# Reading a Protein Interface One Mutant at a Time: A Minibinder on a TerB Family Protein

## The two chains

The target is a TerB family tellurite resistance protein from Campylobacter, possibly one domain of it. The binder is a minibinder of three helices joined by loops.

Target sequence: MGFDIKCKFLSLFREFLVYHHRSLEFRAKVFAAIISAKLNPEEDDFENLYDISSEIYGSDENRKLVLIETTKEYVSRIKRKDPMTLDSLLLAIDQAIRANKNYALKIDFEHLRRLIDADEYEGLVQQRVYDFLLYEVKTYAPNR

Starting binder sequence: MSKLLKEILKEMAEFWDKYGLDSDDFLDFYYKNIKSKSNEYPESPQELGEIFKEFKKYVLENQ

Modelled complex:
Amino acid sequence: MGFDIKCKFLSLFREFLVYHHRSLEFRAKVFAAIISAKLNPEEDDFENLYDISSEIYGSDENRKLVLIETTKEYVSRIKRKDPMTLDSLLLAIDQAIRANKNYALKIDFEHLRRLIDADEYEGLVQQRVYDFLLYEVKTYAPNR
Amino acid sequence: MSKLLKEILKEMAEFWDKYGLDSDDFLDFYYKNIKSKSNEYPESPQELGEIFKEFKKYVLENQ
């Protein structure tokens, strides 16, 4: 393959990947909903998310970093009220699952529990978000 | 511009739509089953097509 053809291949393939990676964005929304539900999200929450991302993506560092940065962006927007809210994010999650029920299978509740703060006050709303997601999966997850 | 690449990407998009998948599912497969050979991304349309064939087989066998 000549240099011009290789450059065109990589450009088109990367564009295809970006256009078709909506389930990574879905995962980021789910993690952001749990993290932003804390009164005081901290850097430790994103360190835990990096460990979780390694369980999801293995050695694919690009997707780990995209997941972390996308999650941080959503959390930041919710905390700034720009004009994203936790409720609007939960609605977007519901709409995504209804449009593609395979997304319900991408929610891992062991991962989510690791992000819920043991402190009762920090974790109160996180538990409510967790329960909402359990209902979504129970309701919409595809049967075998 | 390679006709082969456009055909492969079109086929991938159609397969995604049919089975409720996306490129994240494809890359999950690639990194778990093929990446042990230290490749980051496919480097040619032919290589991409070969990986996509294996991914289709995997998806159909796990229905």

## The site

The target offered three kinds of surface to the starting design. The first was a greasy strip along a helix, made of Phe9, Leu12, Phe13, Phe16 and Leu17, with His20 and His21 at its end. The binder covered it with Leu5, Leu9, Met12 and Trp16 from helix 1, Leu27 from helix 2, Tyr41 and Pro42 from a loop, and Pro45 and Leu48 from helix 3. The second was a basic edge, where the target's Arg27, Arg63 and Lys106 faced the binder's Asp24, Asp25 and Asp28. The third was a set of polar contacts near the target's His20, Arg22, Ser23 and Asn102, met by the binder's Tyr19, Gly20, Asp22 and Ser23.

Structures and outcomes alike were computed, with each predicted complex judged at its binding interface, and nothing was measured. Whether any of these designs really binds is unknown. Each mutant below was built on the best design so far and compared with it.

## Helix 2, helix 3 and the loop before it

The first mutant carried p.Leu27Tyr + p.Leu48Asn. For this pair, predicted binding to the target was lower. In the starting design, the binder's Leu27 lay against the target's Leu17 and Arg63, while its Leu48 sat against Phe9 and Phe13. With both mutations in place, the model no longer settled on a trustworthy arrangement, so there were no new contacts to read. Asparagine is polar and would probably sit poorly against two phenylalanines, but the pair was tested together and the loss cannot be assigned to either mutation. The starting design stayed the best.

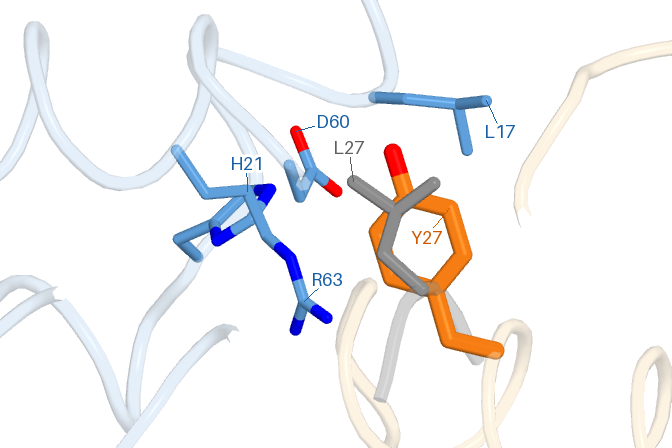
Close-up of p.Leu27Tyr, with the old side chain in gray, the new one in orange and the target's Leu17, His21, Asp60 and Arg63 in blue. These views use one predicted model apiece and draw its polar contacts as dashes; the text goes by what most predictions agree on, which may be fewer bonds.

The next mutant changed a loop residue just ahead of helix 3. The p.Glu43Leu variant of this binder was predicted to be a weaker binder than the best design so far. Glu43 had made only marginal contact with the target's Met1 and Phe9, and the leucine mutant gave no reliable pose. So little contact was there to lose that the interface does not explain the result. The starting design was kept.

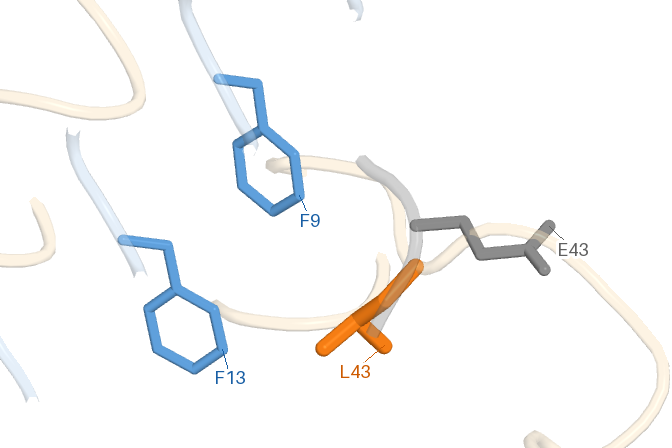
Close-up of p.Glu43Leu, laid onto the earlier design's pose, with the target's Phe9 and Phe13.

## The start of helix 2 and the aromatic of helix 1

Next came this binder carrying p.Asp22Glu + p.Ser23Leu, which underperformed the best design so far in predicted binding. Both residues had been busy where the loop runs into helix 2. The side chain of Asp22 hydrogen-bonded to the backbone of the target's Arg22 and Ser23 and to the Ser23 side chain, and it also packed on His21. The binder's Ser23 packed on Leu17 and His20, and it hydrogen-bonded to the His20 backbone through both its side chain and its own backbone. The double mutant had no dependable pose. Leucine is much bulkier than serine and may not have fitted in so close a spot, though the change at Asp22 could equally have contributed. Neither mutation was carried forward.

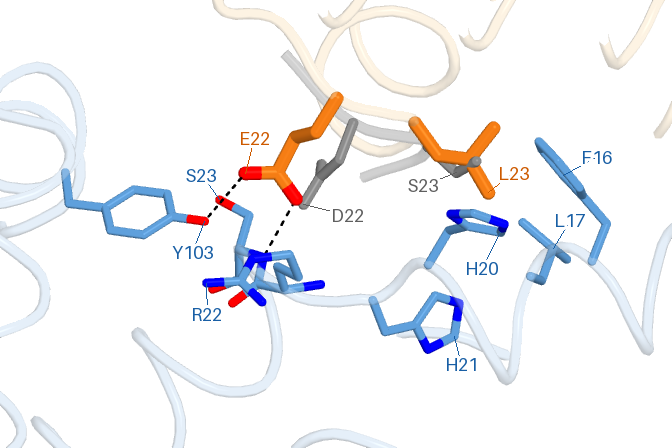
Close-up of p.Asp22Glu + p.Ser23Leu, with the target's Phe16, Leu17, His20, His21, Arg22, Ser23 and Tyr103.

Position 23 was then tried with a small residue, alongside a change in helix 1. Binding of the binder after p.Trp16Phe + p.Ser23Ala was predicted to be about on par with that of the best design so far. Phe16 of the binder still packed on the target's Phe16 and His20, as Trp16 had. Ala23 lost the side-chain hydrogen bond but kept its packing on Leu17 and His20 and its backbone hydrogen bond with His20. Phenylalanine is still a flat aromatic, which probably helped it stand in for tryptophan. A tie did not displace the best design, so Trp16 and Ser23 remained.

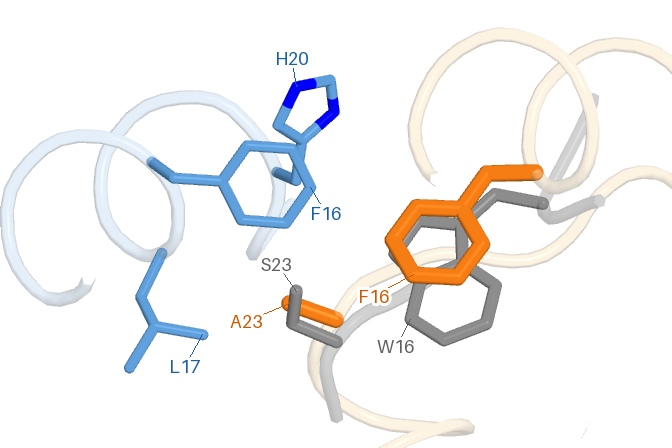
Close-up of p.Trp16Phe + p.Ser23Ala, with the target's Phe16, Leu17 and His20.

## Helix 3 over Phe9 and Phe13

Introduced alone into the best design so far, p.Leu48Met produced roughly no net change in predicted binding. Met48 rested on the target's Phe9 and Phe13, just as Leu48 had. Methionine is also hydrophobic and similar in size, which fits the result. A few contacts appeared elsewhere: the binder's Ala13 packed on Phe16, its Ser23 side chain hydrogen-bonded to the Leu17 backbone, and its Asp24 formed a salt bridge with Lys106. They brought no clear gain, and Leu48 stayed.

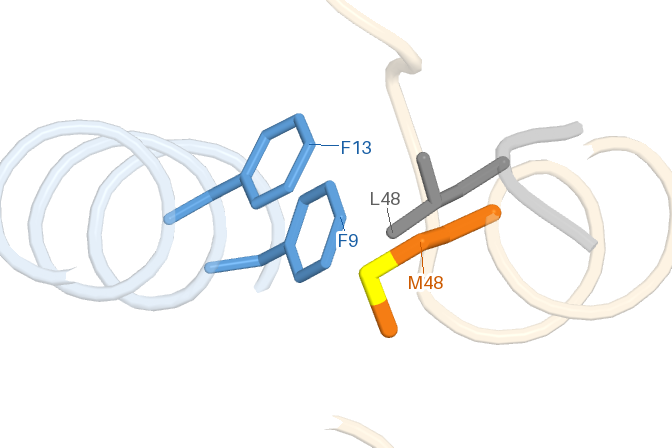
Close-up of p.Leu48Met, with the target's Phe9 and Phe13.

A second hydrophobic replacement was paired with a charge reversal in the loop. Against the target, p.Glu43Lys + p.Leu48Ile made for a binder predicted to be much the same. Ile48 held on to Phe13 but lost Phe9, and Lys43 made no lasting contact. Meanwhile the binder's Leu9 moved onto Phe13, Ala13 onto Phe16, and Ser23 again bonded to the Leu17 backbone. These additions may have offset the lost contact with Phe9. The best design was again unchanged.

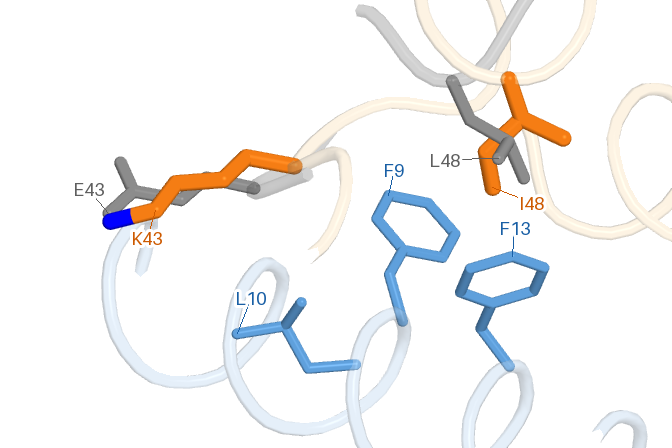
Close-up of p.Glu43Lys + p.Leu48Ile, with the target's Phe9, Leu10 and Phe13.

## The loop between helices 2 and 3

Attention then moved to a loop residue that did not steadily touch the target. For p.Ser38Gly, tested alone, predicted binding to the target was higher. Neither Ser38 nor Gly38 had a steady contact, so the interface offers no explanation for the gain. The mutation was carried forward, and the design with Gly38 became the best so far.

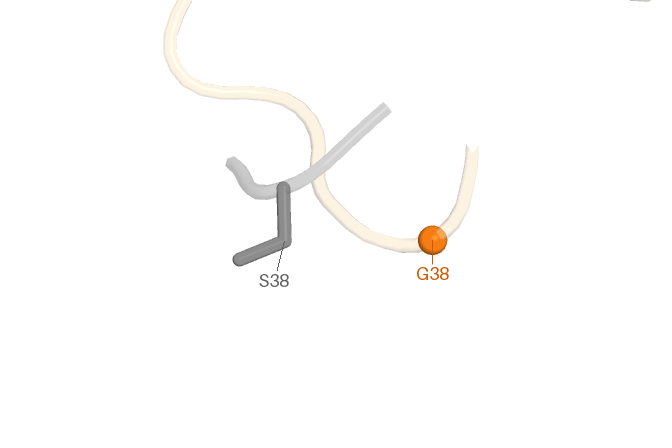
Close-up of p.Ser38Gly, with the old binder laid onto the new pose and no target residue close enough to be drawn.

## Hydrophobic core and charged edge

The p.Leu5Gly + p.Asp28Phe variant of this binder was predicted to be a weaker binder than the best design so far. Leu5, in helix 1, had packed on the target's Phe9 and Leu12, and Asp28, in helix 2, had formed a salt bridge with Arg63. The mutant's pose could not be trusted. Glycine has no side chain to cover a greasy surface and phenylalanine has no charge to offer an arginine, so either change could plausibly have hurt. The test does not separate them, and both original residues stayed.

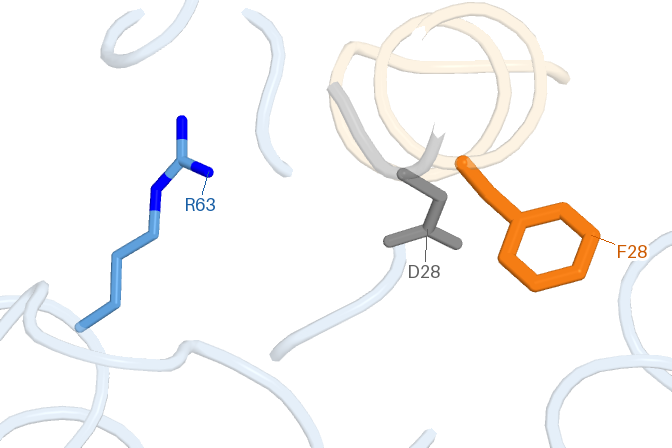
Close-up of p.Asp28Phe, with the target's Arg63.

Position 27 came up again, this time by itself. The binder carrying p.Leu27Trp underperformed the best design so far by a large margin in predicted binding. Leu27 had packed on the target's Leu17 and Arg63, and the tryptophan mutant had no confident placement from which to read new contacts. Tryptophan is far larger than leucine, so crowding is a reasonable inference. Because this mutation was alone, the predicted loss belongs to it. Leu27 was retained.

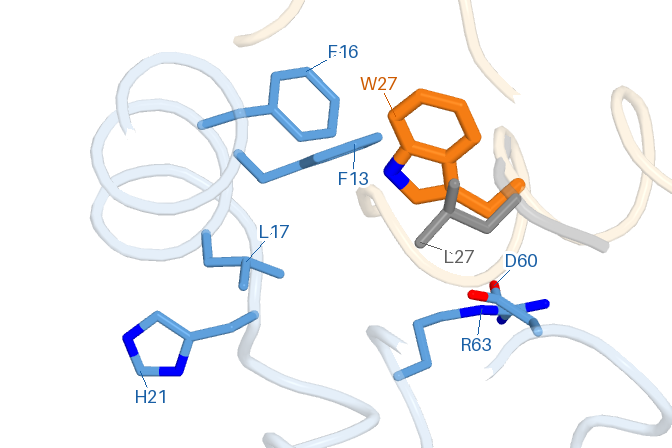
Close-up of p.Leu27Trp, with the target's Phe13, Phe16, Leu17, His21, Asp60 and Arg63.

## The loop facing Ser59 and the greasy strip

Two loop mutations came next. Binding of the binder after p.Lys37Asp + p.Tyr41Leu was predicted to be better than that of the best design so far. Tyr41 had packed on the target's Phe13, Arg14 and Leu17 and hydrogen-bonded to Asn62. Leu41 gave up that hydrogen bond, kept the packing and added Leu10. Asp37 only grazed Ser59, but the backbones of the binder's Ser36 and Gly38 now hydrogen-bonded to Ser59, and Leu9 packed on Phe13. Leucine's hydrophobic side chain suits this greasy patch, though the share owed to each mutation is unknown. Both were carried forward in the new best design.

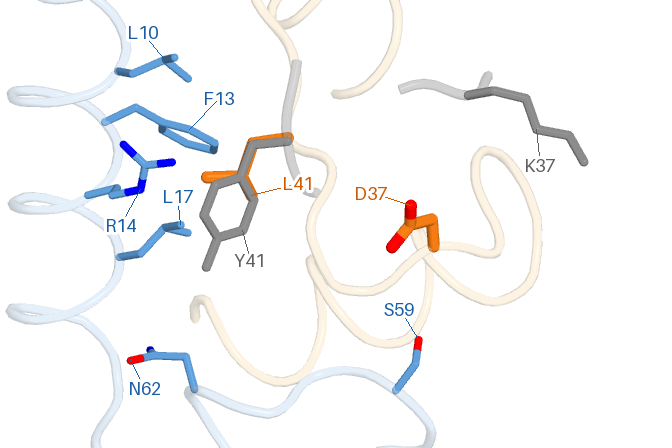
Close-up of p.Lys37Asp + p.Tyr41Leu, with the target's Leu10, Phe13, Arg14, Leu17, Ser59 and Asn62.

## The acidic face of helix 2, then helix 1

Introduced into the best design so far, p.Asp24Tyr + p.Asp28Gln produced a large loss in predicted binding. Asp24 had been doing several jobs: salt bridges with the target's Arg27 and Arg63, a hydrogen bond to Ser23, packing on Tyr57 and a backbone hydrogen bond to Arg63. Asp28 formed a second salt bridge with Arg63. The mutant lost its confident pose. Both changes removed a negative charge facing basic residues, which probably mattered, although their effects cannot be told apart. The two aspartates stayed.

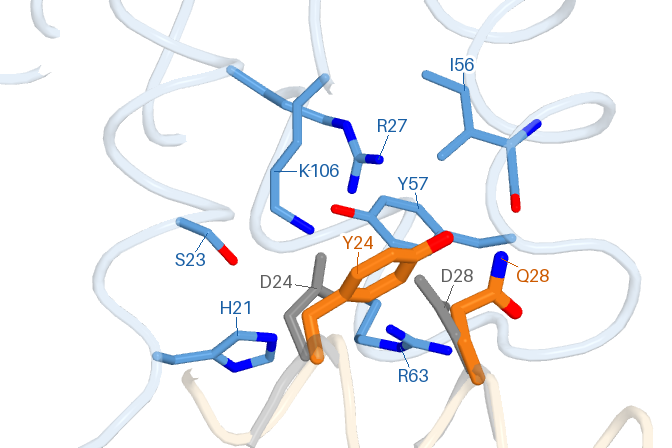
Close-up of p.Asp24Tyr + p.Asp28Gln, laid onto the earlier design's pose, with the target's His21, Ser23, Arg27, Ile56, Tyr57, Arg63 and Lys106.

Helix 1 was then revisited along with the loop. Against the target, p.Trp16Met + p.Leu41Tyr made for a binder predicted to be worse. Met16 kept the target's Phe16 but lost His20. Tyr41 packed on the same residues as Leu41: Leu10, Phe13, Arg14 and Leu17. Elsewhere, the binder's Leu9 lost Phe13, while Ser23 gained a bond to the Leu17 backbone and Pro45 gained packing on Met1. Methionine lacks the aromatic ring that tryptophan and phenylalanine share, a possible reason for the lost His20 contact, but the return of tyrosine at 41 may also have counted. Trp16 and Leu41 were kept.

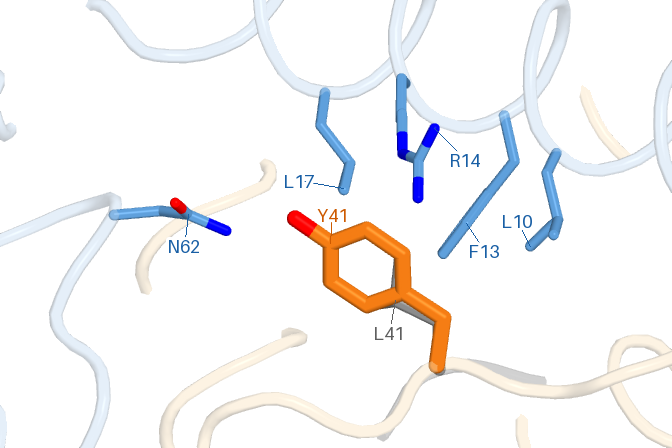
Close-up of p.Leu41Tyr, with the target's Leu10, Phe13, Arg14, Leu17 and Asn62.

## Loop position 38 and helix 1 position 9

For p.Gly38Val + p.Gln46Glu, predicted binding to the target was much higher. Gly38 had offered only a backbone hydrogen bond to the target's Ser59, whereas Val38 packed on Ser59 and Asp60. Glu46, like Gln46, had no steady contact. The binder's Ala13 gained packing on Phe16 and its Ser23 a bond to the Leu17 backbone, while Asp24 lost its hydrogen bond to Ser23 and Ser36 its backbone bond to Ser59. Valine brings a side chain that glycine lacks, a likely source of the new packing, but a contribution from Glu46 cannot be excluded. Both mutations went forward.

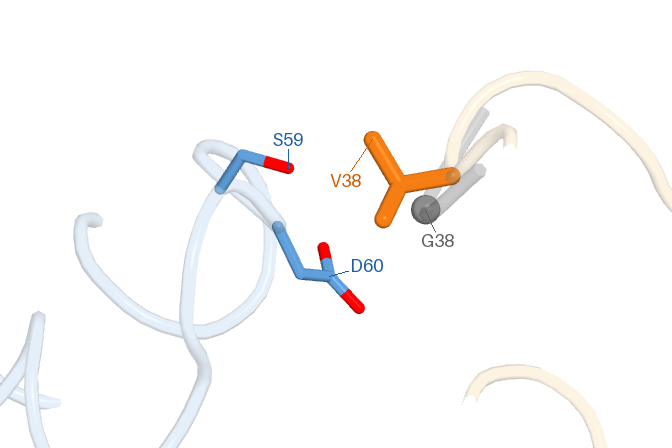
Close-up of p.Gly38Val, with the target's Ser59 and Asp60.

The p.Leu9Phe + p.Val38Tyr variant was predicted to be a stronger binder than the best design so far. Leu9 had packed on the target's Phe13 and Phe16, and the binder's new Phe9 covered both and Leu12 too. Tyr38 stayed on Ser59 and Asp60, as Val38 had. The binder's Met1 also reached Leu12, although Ala13 let go of Phe16. A larger aromatic side chain at position 9 probably covers more of the greasy strip, but the two mutations were not tested apart. Phe9 and Tyr38 became part of the best design so far.

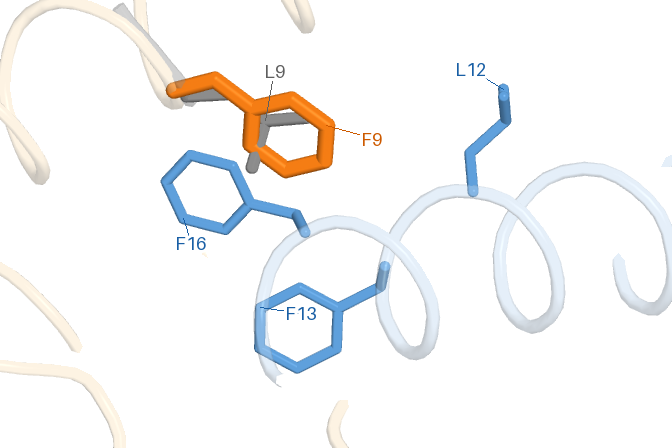
Close-up of p.Leu9Phe, with the target's Leu12, Phe13 and Phe16.

Position 9 was changed again, together with helix 3. The binder carrying p.Phe9Met + p.Leu48Val underperformed the best design so far in predicted binding. Met9 kept only the target's Phe16, losing Leu12 and Phe13. Val48 still packed on Phe9 and Phe13. Contacts also vanished elsewhere: the binder's Met1 with Leu12, Asp22 with His20, and Leu41 with Phe13. The lost coverage fits the weaker prediction, with methionine lacking phenylalanine's ring, but a part played by Val48 remains possible. Phe9 and Leu48 stayed.

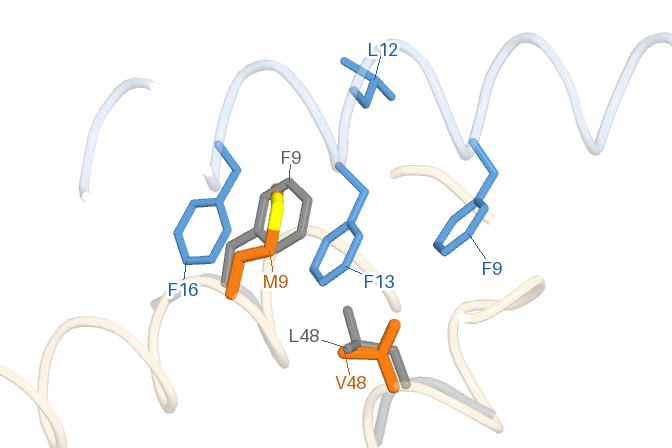
Close-up of p.Phe9Met + p.Leu48Val, with the target's Phe9, Leu12, Phe13 and Phe16.

## Helix 2 and the end of helix 1

Binding of the binder after p.Asp24Pro + p.Tyr31Phe was predicted to be far worse than that of the best design so far. By now Asp24 formed a salt bridge with the target's Arg63, hydrogen-bonded to Tyr57 and packed on it, and made a backbone hydrogen bond to Arg63. Tyr31 merely skimmed Asp60 and Arg63. No confident arrangement survived. Proline cannot supply the negative charge that aspartate offered Arg63, a likely part of the problem, though Tyr31 changed as well. Neither mutation was adopted.

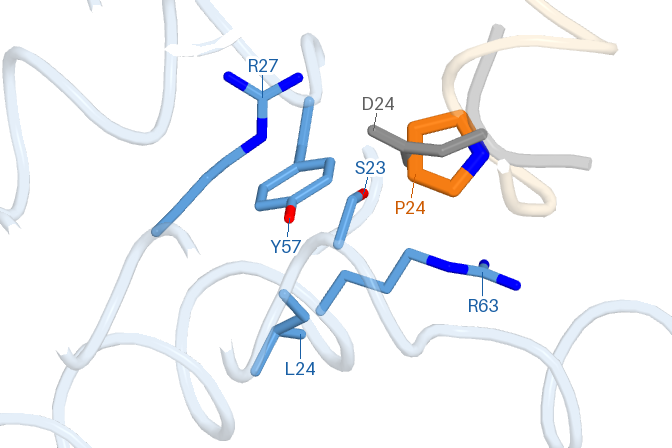
Close-up of p.Asp24Pro, with the target's Ser23, Leu24, Arg27, Tyr57 and Arg63.

The last mutant joined the end of helix 1 to the loop before helix 3. Introduced into the best design so far, p.Tyr19Arg + p.Glu43Asp produced a large loss in predicted binding. Tyr19 had touched the target through a backbone hydrogen bond to Asn102. Glu43 had come to pack on Lys6 and form a salt bridge with it. The mutant had no reliable pose. Aspartate keeps the charge of glutamate, and a backbone bond does not depend directly on the side chain, so the contacts do not settle why the loss was so large. Tyr19 and Glu43 were kept.

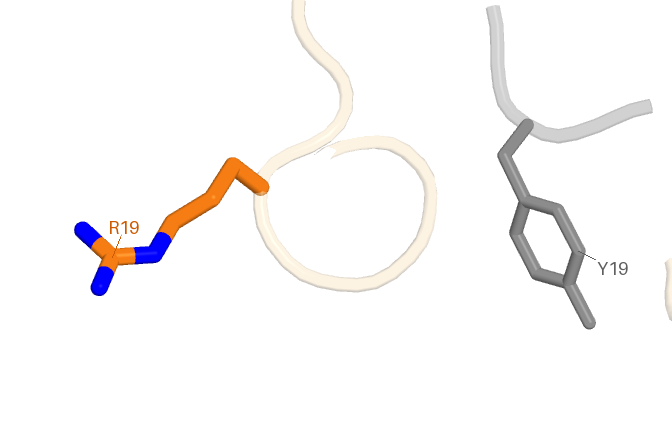
Close-up of p.Tyr19Arg, laid onto the earlier design's pose, with no target residue close enough to be drawn.

## The finished interface

The overall best was therefore the design with Phe9, Asp37, Tyr38, Leu41 and Glu46, predicted to bind far better than the starting design.

Final binder sequence: MSKLLKEIFKEMAEFWDKYGLDSDDFLDFYYKNIKSDYNELPESPEELGEIFKEFKKYVLENQ

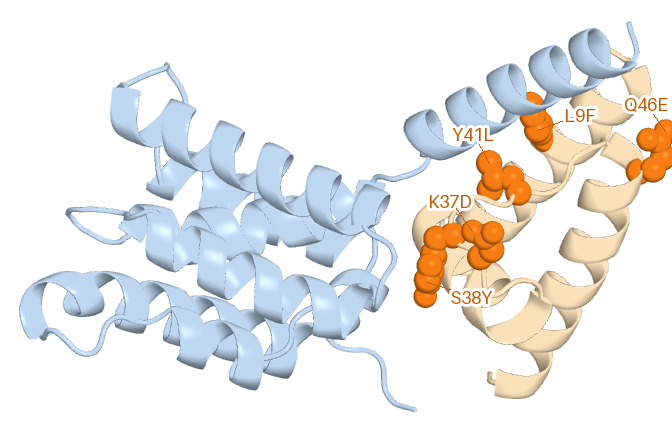
The whole final complex, with the target in pale blue, the binder in pale orange and the side chains that differ from the start shown as orange spheres.

## What this target wants from a binder

The predictions favor a broad hydrophobic cover over the target's Phe9, Leu12, Phe13, Phe16 and Leu17. At binder position 9, phenylalanine looked better than leucine or methionine, always with a partner mutation present. Position 48 seemed tolerant: methionine alone matched leucine, and isoleucine did so in a pair, while the pairs with asparagine or valine fell behind. Position 41 favored leucine over tyrosine, again only in pairs. At 16 an aromatic seems preferable, since phenylalanine held level in its pair and methionine did not. Leu5 is best left hydrophobic, on the tentative evidence of one paired loss.

Position 27 carries the clearest warning, because tryptophan alone was predicted to be very damaging and the pair containing tyrosine also lost. Leucine is the safer choice there. Position 23 appears to want something small, with serine or alanine acceptable and leucine doubtful.

Along the basic edge, the predictions favor keeping aspartate at 24 and 28, facing Arg63. Every pair that replaced either one lost, though no test isolated them. Asp22 also merits caution for its hydrogen bonds near the target's Arg22 and Ser23.

In the loop, position 38 rewards a side chain that can pack on Ser59 and Asp60. Glycine improved on serine without any contact to explain it, and valine and then tyrosine came with further gains in pairs. Glutamate at 43 is a sensible default, since leucine alone was worse and the final model shows a salt bridge with Lys6, yet the pair with lysine tied. Tyr19 is best left alone until it is tested by itself.